Side-chain changes in a nanobody against a bacterial plasmid stabilization protein

The nanobody covers a patch of a bacterial plasmid stabilization protein where the N-terminal strand lies alongside helices, exposing a mix of hydrophobic, polar and charged side chains. All structures and changes in binding described here are computed, not measured.

Target sequence: MIIEFLDEAEQELFEAAYWYESKEAGLGIRFRNEIFHILNRIIDDPLLWRERTGGYRRVNCLIFPYFVPFFIRGNKIIIAAIAHDHRKPGYWKSRA

Starting nanobody: EVQLVESGGGLVQAGGSLRLSCVASGITVGTDYMAWYRQPPGNERDWVATILRRIPNYADSVKGRFTVSRDNAKNTLYLQMNSLEPEDTATYYCWDRNRKIWGQGTLVTVSS

This is the structural model for those sequences.
């Protein structure tokens, strides 16, 4: 399967990593490393993660208040967002 | 069907620079998720850098010295290597994570 990282998700990753780096040197890098680790887990076994109401799947960060919602569409894994836990639920669903 | 061909390796003195290229041929749709690995002589293949779209991630050992980038019009992934050290001596491979294919490798030798 092929990962497709949406423009909005890319921007969210950049903004979050930048914000964390401004709070503590190296923290933005740690955030980005965890997101890349999550993406590797998704591409290796995308069906491991249960499908939720609304037809999406998600992976939570271990220590950051973020999760990675994704859709499976044919041969594509669409990374819809790098979503903060406290944003409006499902705000990214219209992107896929 | 998709092939990856690395080039730009060679012999360079410590402190020098090289730019590696990885040209993708055939079908290139979905090359957003690419990586560089290296295999030092007698050792295992180590991760160097990953690029997802325009967002890079680097191994600690190369951070600040190496820059990964791409030119989508040419279907080419680059690795700019600056401030080379003898420990950077390795065969360098590009990797397409979506298709799980390796290039053939290009040898970089850094002399002291």
């Amino acid at each position: 399967m092929i990962i497709e990282f949406l423009d909005e998700a890319e921007q969210e990753l950049f903004e979050a990593a930048y914000w964390y780096e401004s709070k503590e040197a190296g923290l933005g890098i740690r955030f980005r490393n965890e997101i890349f680790h999550i993406l590797n887990r998704i591409i290796d076994d995308p069906l491991l993660w249960r499908e939720r109401t609304g037809g999406y799947r998600r992976v939570n960060c271990l220590i950051f208040p973020y999760f990675v919602p994704f859709f499976i569409r044919g041969n594509k894994i669409i990374i819809a967002a790098i979503a903060h836990d406290h944003r409006k639920p499902g705000y990214w669903k219209s992107r896929a | 069907e998709v092939q990856l061909v690395e080039s730009g390796g060679g012999l360079v003195q410590a402190g020098g620079s090289l730019r590696l290229s990885c040209v993708a041929s055939g079908i290139t749709v979905g090359t957003d998720y690419m990586a560089w690995y290296r295999q030092p002589p007698g050792n295992e293949r180590d991760w160097v850098a990953t690029i997802l779209r325009r967002i890079p991630n680097y191994a600690d050992s190369v951070k600040g010295r190496f820059t990964v980038s791409r030119d989508n019009a040419k279907n080419t992934l680059y690795l700019q290597m600056n401030s080379l050290e003898p420990e950077d001596t390795a065969t360098y491979y590009c990797w397409d994570r979506n298709r799980k294919i390796w290039g053939q490798g290009t040898l970089v030798t850094v002399s002291s």

Residues are numbered sequentially along each chain, not by an antibody scheme. Each trial makes a mutation in the template, the best binder so far, and is judged against it.

The first trial makes N57W in CDR2, where binder Asn57 hydrogen-bonds to target Asn33 and rests against target Phe36. The change seems to help predicted binding, and the variant becomes the template. Trp57 lies against target Arg32 and Phe36 and hydrogen-bonds to the Arg32 backbone. Nearby contacts rearrange: binder Trp47 now meets target Phe36, while binder Leu52 and Ile55 leave it. The indole probably suits this helix by combining a broad face with a hydrogen-bond donor.

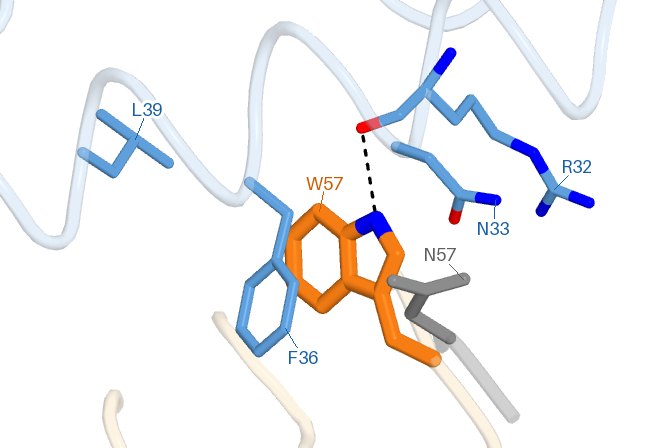
N57W, with the old side chain in gray, the new in orange, and target Arg32, Asn33, Phe36 and Leu39 in blue. Throughout, dashed lines are the polar contacts of just the one model drawn; the description keeps to bonds found in a majority of the models.

In CDR3, N98L replaces an asparagine that touches target Ile2 and hydrogen-bonds to the backbone of target Ile3. With N98L, the binder is predicted to grip about as well, and the template stays. Leu98 contacts target Ile2, Ile3 and Ile43, so added hydrophobic contact may offset the lost hydrogen bond.

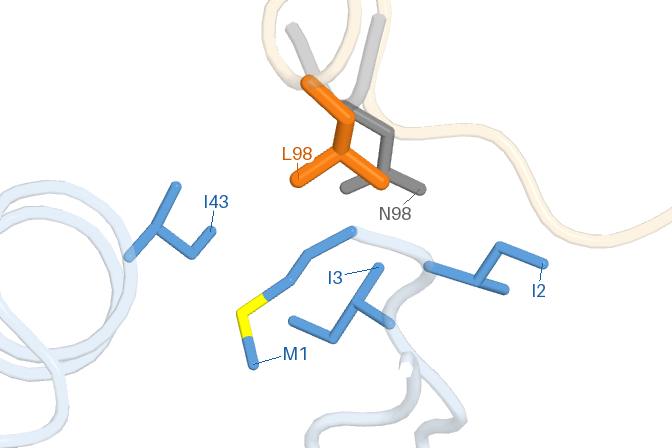
N98L beside target Met1, Ile2, Ile3 and Ile43.

Y33N alters CDR1, where binder Tyr33 lies against target Ile3, Phe36 and Ile43 and hydrogen-bonds to target Asn40. Compared with the template, it is predicted to reduce affinity. Asn33 makes no lasting contact, and CDR3 loses its salt bridge to target Asp44 and its hydrogen bond to target Ile3. Asparagine is probably too short and polar for this patch.

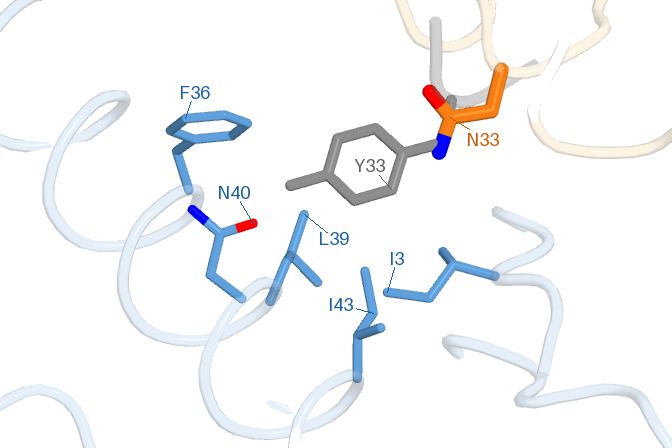
Y33N with target Ile3, Phe36, Asn40 and Ile43.

N98D puts a carboxylate in place of the binder amide that bonds to the backbone of target Ile3. The change seems to hurt predicted binding badly. No reliable binding arrangement emerges. Aspartate plausibly brings an unpaired charge to the strand, with neither asparagine's donor nor leucine's hydrophobic surface.

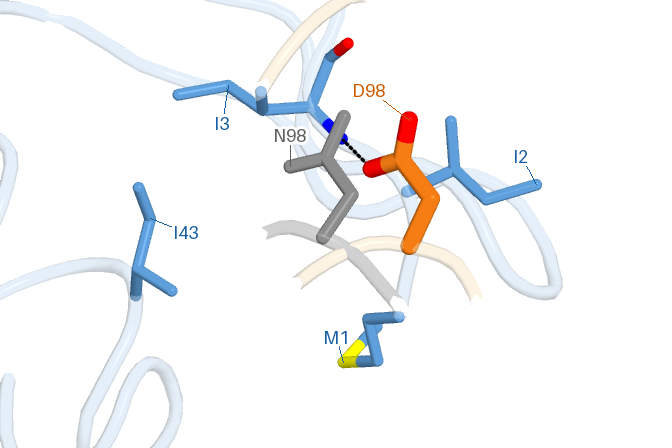
N98D near target Met1, Ile2, Ile3 and Ile43.

Y33R exchanges the binder ring that meets target Ile3, Phe36, Asn40 and Ile43 for a long, cationic side chain. With Y33R, the modelled grip is far weaker. The binder cannot be placed with confidence, perhaps because burying a charge among these mostly nonpolar residues is costly.

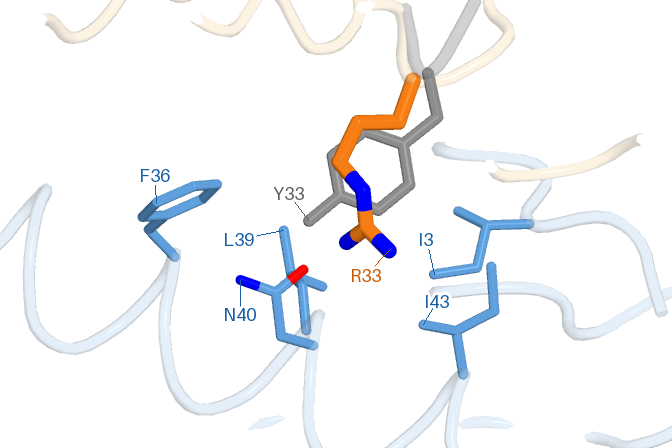
Y33R laid onto the template's pose, with target Ile3, Phe36, Asn40 and Ile43.

Binder Arg54, changed in R54F, touches target Phe14 and holds target Glu10 through a salt bridge and a hydrogen bond from its own backbone. The mutation is predicted to roughly preserve affinity and is not adopted. Phe54 keeps only the backbone bond, which suggests that this salt bridge adds little.

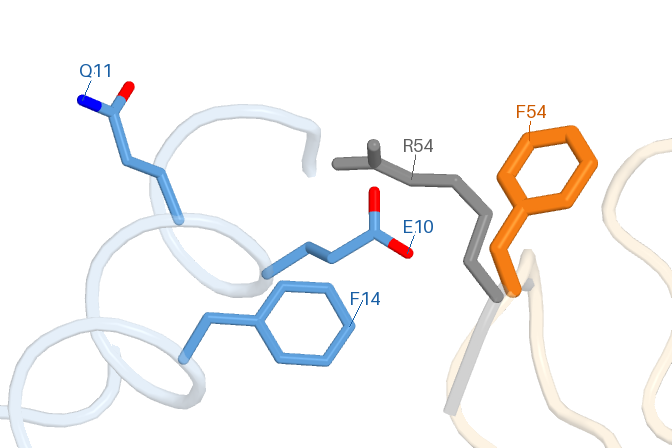
R54F beside target Glu10, Gln11 and Phe14.

L52E introduces an acid where binder Leu52 sits against Ile3 and Phe5 of the target strand. The change appears to hurt modelled binding severely. It yields no dependable complex, and a likely cause is the cost of stripping water from a carboxylate at a hydrophobic site.

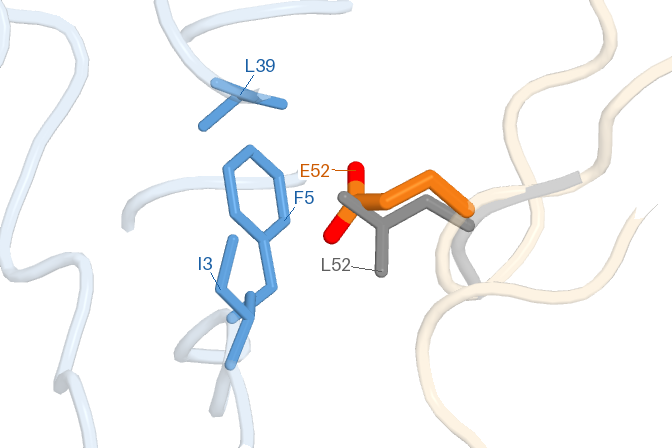
L52E overlaid on the template's pose, with target Ile3, Phe5 and Leu39.

Y33S puts a small hydroxyl side chain in place of the binder tyrosine spanning target Ile3, Phe36, Asn40 and Ile43. With Y33S, the binder is expected to hold the target less well. Ser33 has no persistent partner and, like asparagine, probably leaves the nonpolar patch uncovered.

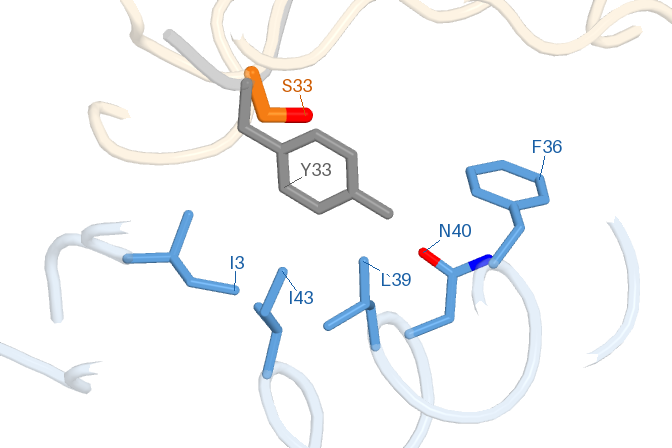
Y33S near target Ile3, Phe36, Asn40 and Ile43.

Y33L offers an aliphatic side chain to the same target residues that binder Tyr33 touches. Relative to the template, it is predicted to leave affinity about the same, so tyrosine stays. Leu33 only grazes target Ile3 and Ile43, and such light contact does not fully explain the result. Across these substitutions, hydrophobic character seems to matter more than the bond to target Asn40.

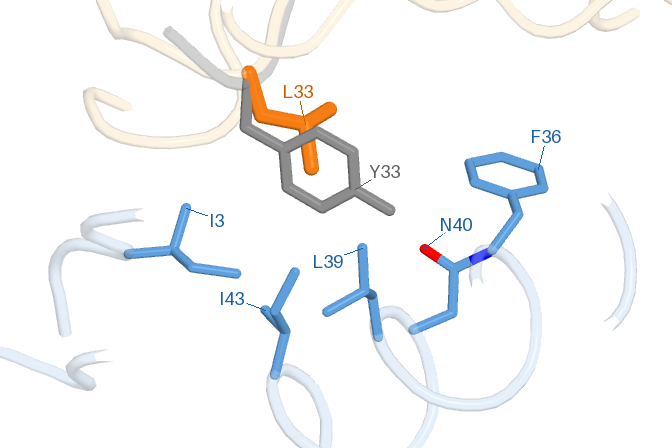
Y33L among target Ile3, Phe36, Leu39 and Ile43.

W57M substitutes a flexible thioether for the binder indole lying on target Arg32 and Phe36. The change seems to hurt computed binding. Met57 touches target Asn33 and Phe36 but lacks the indole's bond to the Arg32 backbone, and binder Trp47 loses target Phe36. Hydrophobicity alone apparently cannot replace the ring and its donor.

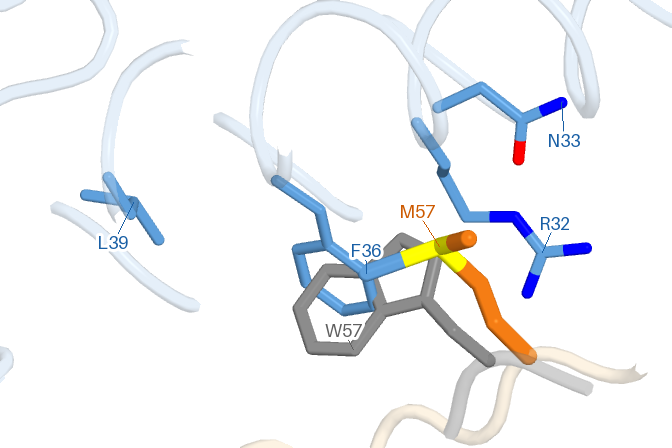
W57M with target Arg32, Asn33, Phe36 and Leu39.

R97Q neutralizes a CDR3 arginine that touches target Ile43 and forms a salt bridge with target Asp44. With R97Q, the binder is predicted to grip better, and the mutation joins the template. Gln97 keeps the Ile43 contact and gives up the salt bridge, so the contacts do not explain the gain. A neutral side chain may be easier to accommodate beside the isoleucine.

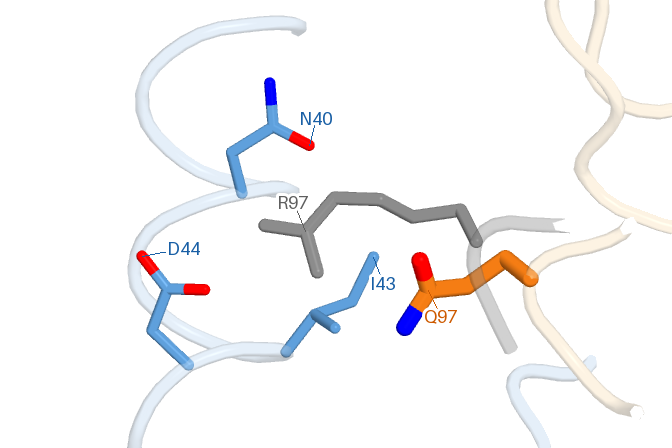
R97Q beside target Asn40, Ile43 and Asp44.

L52F enlarges binder Leu52, which in this template contacts target Phe5. It is predicted to reduce affinity sharply. No convincing bound structure results, possibly because the rigid ring does not fit. Taken with L52E, this suggests that the site selects for shape as well as hydrophobicity.

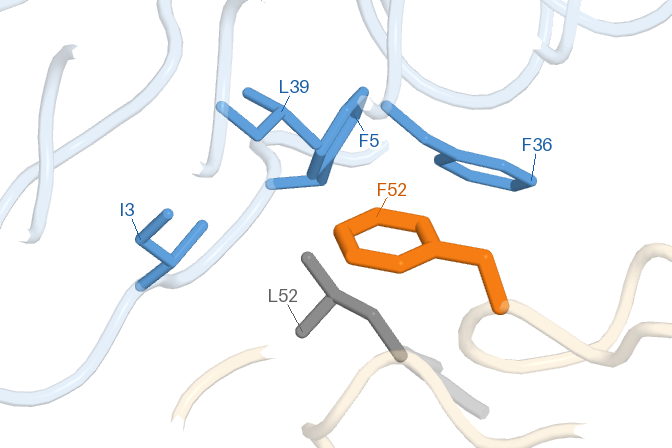
L52F near target Ile3, Phe5, Phe36 and Leu39.

I55V shortens binder Ile55, which nestles among target Phe5, Glu10, Leu13 and Phe14. The change seems to hurt predicted binding greatly. The binder's position becomes uncertain, and isoleucine's extra carbon may be needed to fill the space between strand and helix.

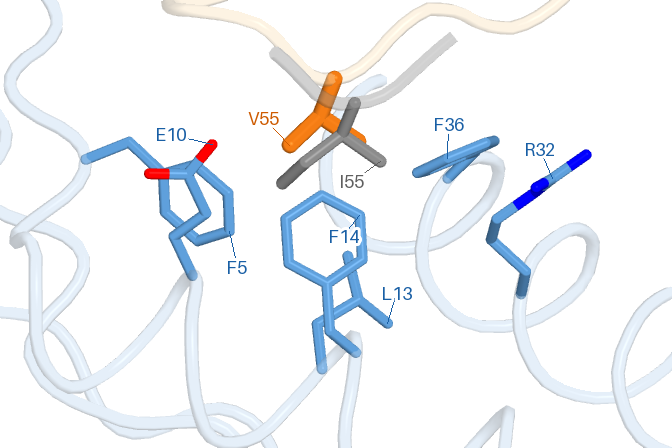
I55V with target Phe5, Glu10, Leu13 and Phe14.

R53L replaces a binder arginine that lies along target Phe5, Asp7 and Glu10, hydrogen-bonding to the Phe5 backbone and forming salt bridges with the acids. With R53L, the expected grip is far poorer. There is no trustworthy complex to inspect, but leucine can supply none of these polar interactions, which probably accounts for the loss.

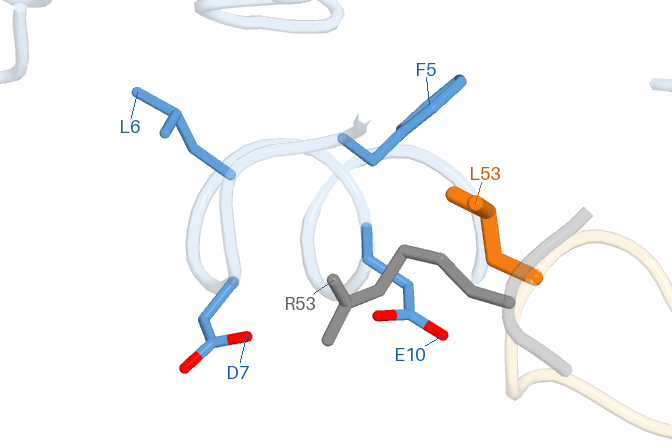
R53L beside target Phe5, Leu6, Asp7 and Glu10.

T50S removes a methyl group from binder Thr50, which abuts target Phe36. Compared with the template, it is predicted to lower affinity by a wide margin. The binder finds no well-defined placement. The methyl may fill space against the aromatic ring or steady the binder's own strand.

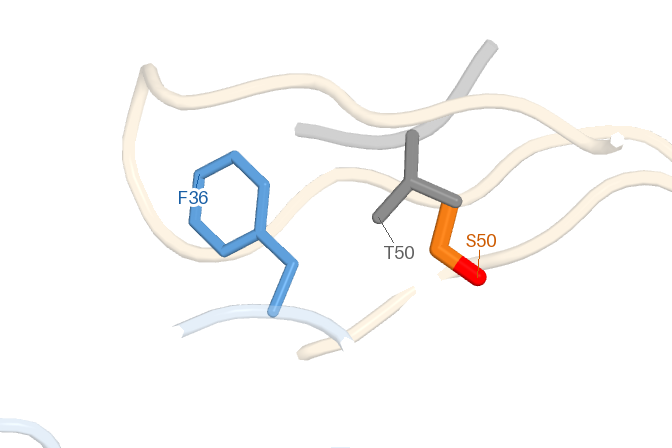
T50S next to target Phe36.

P56L changes a CDR2 proline whose backbone hydrogen-bonds to target Arg32. The change seems to help modelled binding and is carried into the template. Leu56 keeps that bond and adds no contact of its own, while binder Tyr33 now reaches target Leu39. The benefit may be indirect, with the loop settling differently once freed of the proline ring.

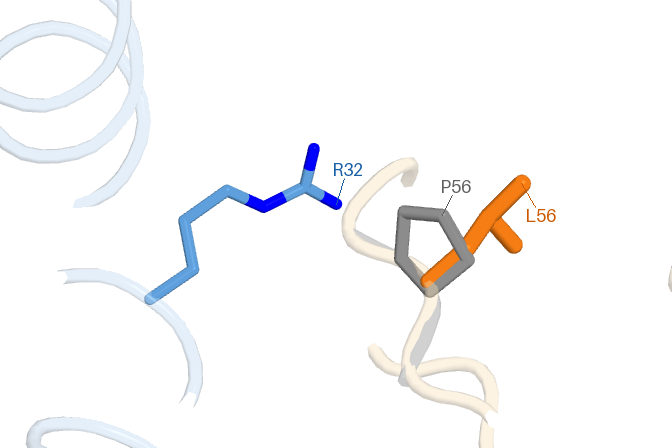
P56L next to target Arg32.

W57L places a branched aliphatic side chain where binder Trp57 covers target Phe36 and bonds to the backbone of target Arg32. With W57L, the binder is predicted to grip far worse. Leu57 still touches Phe36, but neither it nor binder Leu56 bonds to Arg32, and binder Tyr33 trades target Phe36 and Leu39 for Ile3. As with methionine, the missing indole surface and donor are the likely cause.

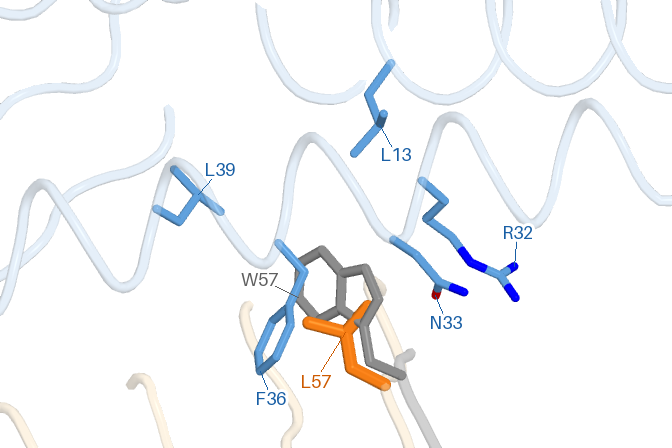
W57L with target Leu13, Arg32, Asn33, Phe36 and Leu39.

The best design overall carries P56L+N57W+R97Q. It is predicted to bind far better than the starting nanobody, and its interface is modelled with confidence.

Final sequence: EVQLVESGGGLVQAGGSLRLSCVASGITVGTDYMAWYRQPPGNERDWVATILRRILWYADSVKGRFTVSRDNAKNTLYLQMNSLEPEDTATYYCWDQNRKIWGQGTLVTVSS

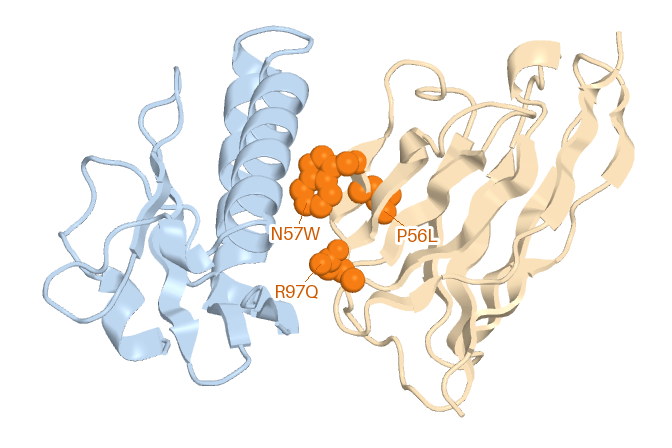
The final complex, with the target in pale blue, the binder in pale orange, and side chains that differ from the start as orange spheres.

Against this target, the predictions favor an interface carried mainly by CDR2. Binder Arg53 pairs with target Asp7 and Glu10, while binder Leu52 and Ile55 fit around target Phe5. Binder Thr50 and Trp57 meet target Phe36 alongside framework Trp47, with Trp57 also bonding to the backbone of target Arg32. Elsewhere in the binder, the predictions favor a sizeable hydrophobic residue at 33 (tyrosine or leucine), leucine over proline at 56, and glutamine over arginine at 97. Position 54 accepts arginine or phenylalanine, and position 98 asparagine or leucine.

The predictions argue against arginine or small polar residues at binder position 33, acids at 52 and 98, and aliphatic replacements for Arg53 or Trp57. They also discourage seemingly mild changes of size at 50, 52 and 55. Salt bridges are best judged individually: those of binder Arg54 and Arg97 appear dispensable in the models, whereas the polar network of Arg53 appears worth preserving.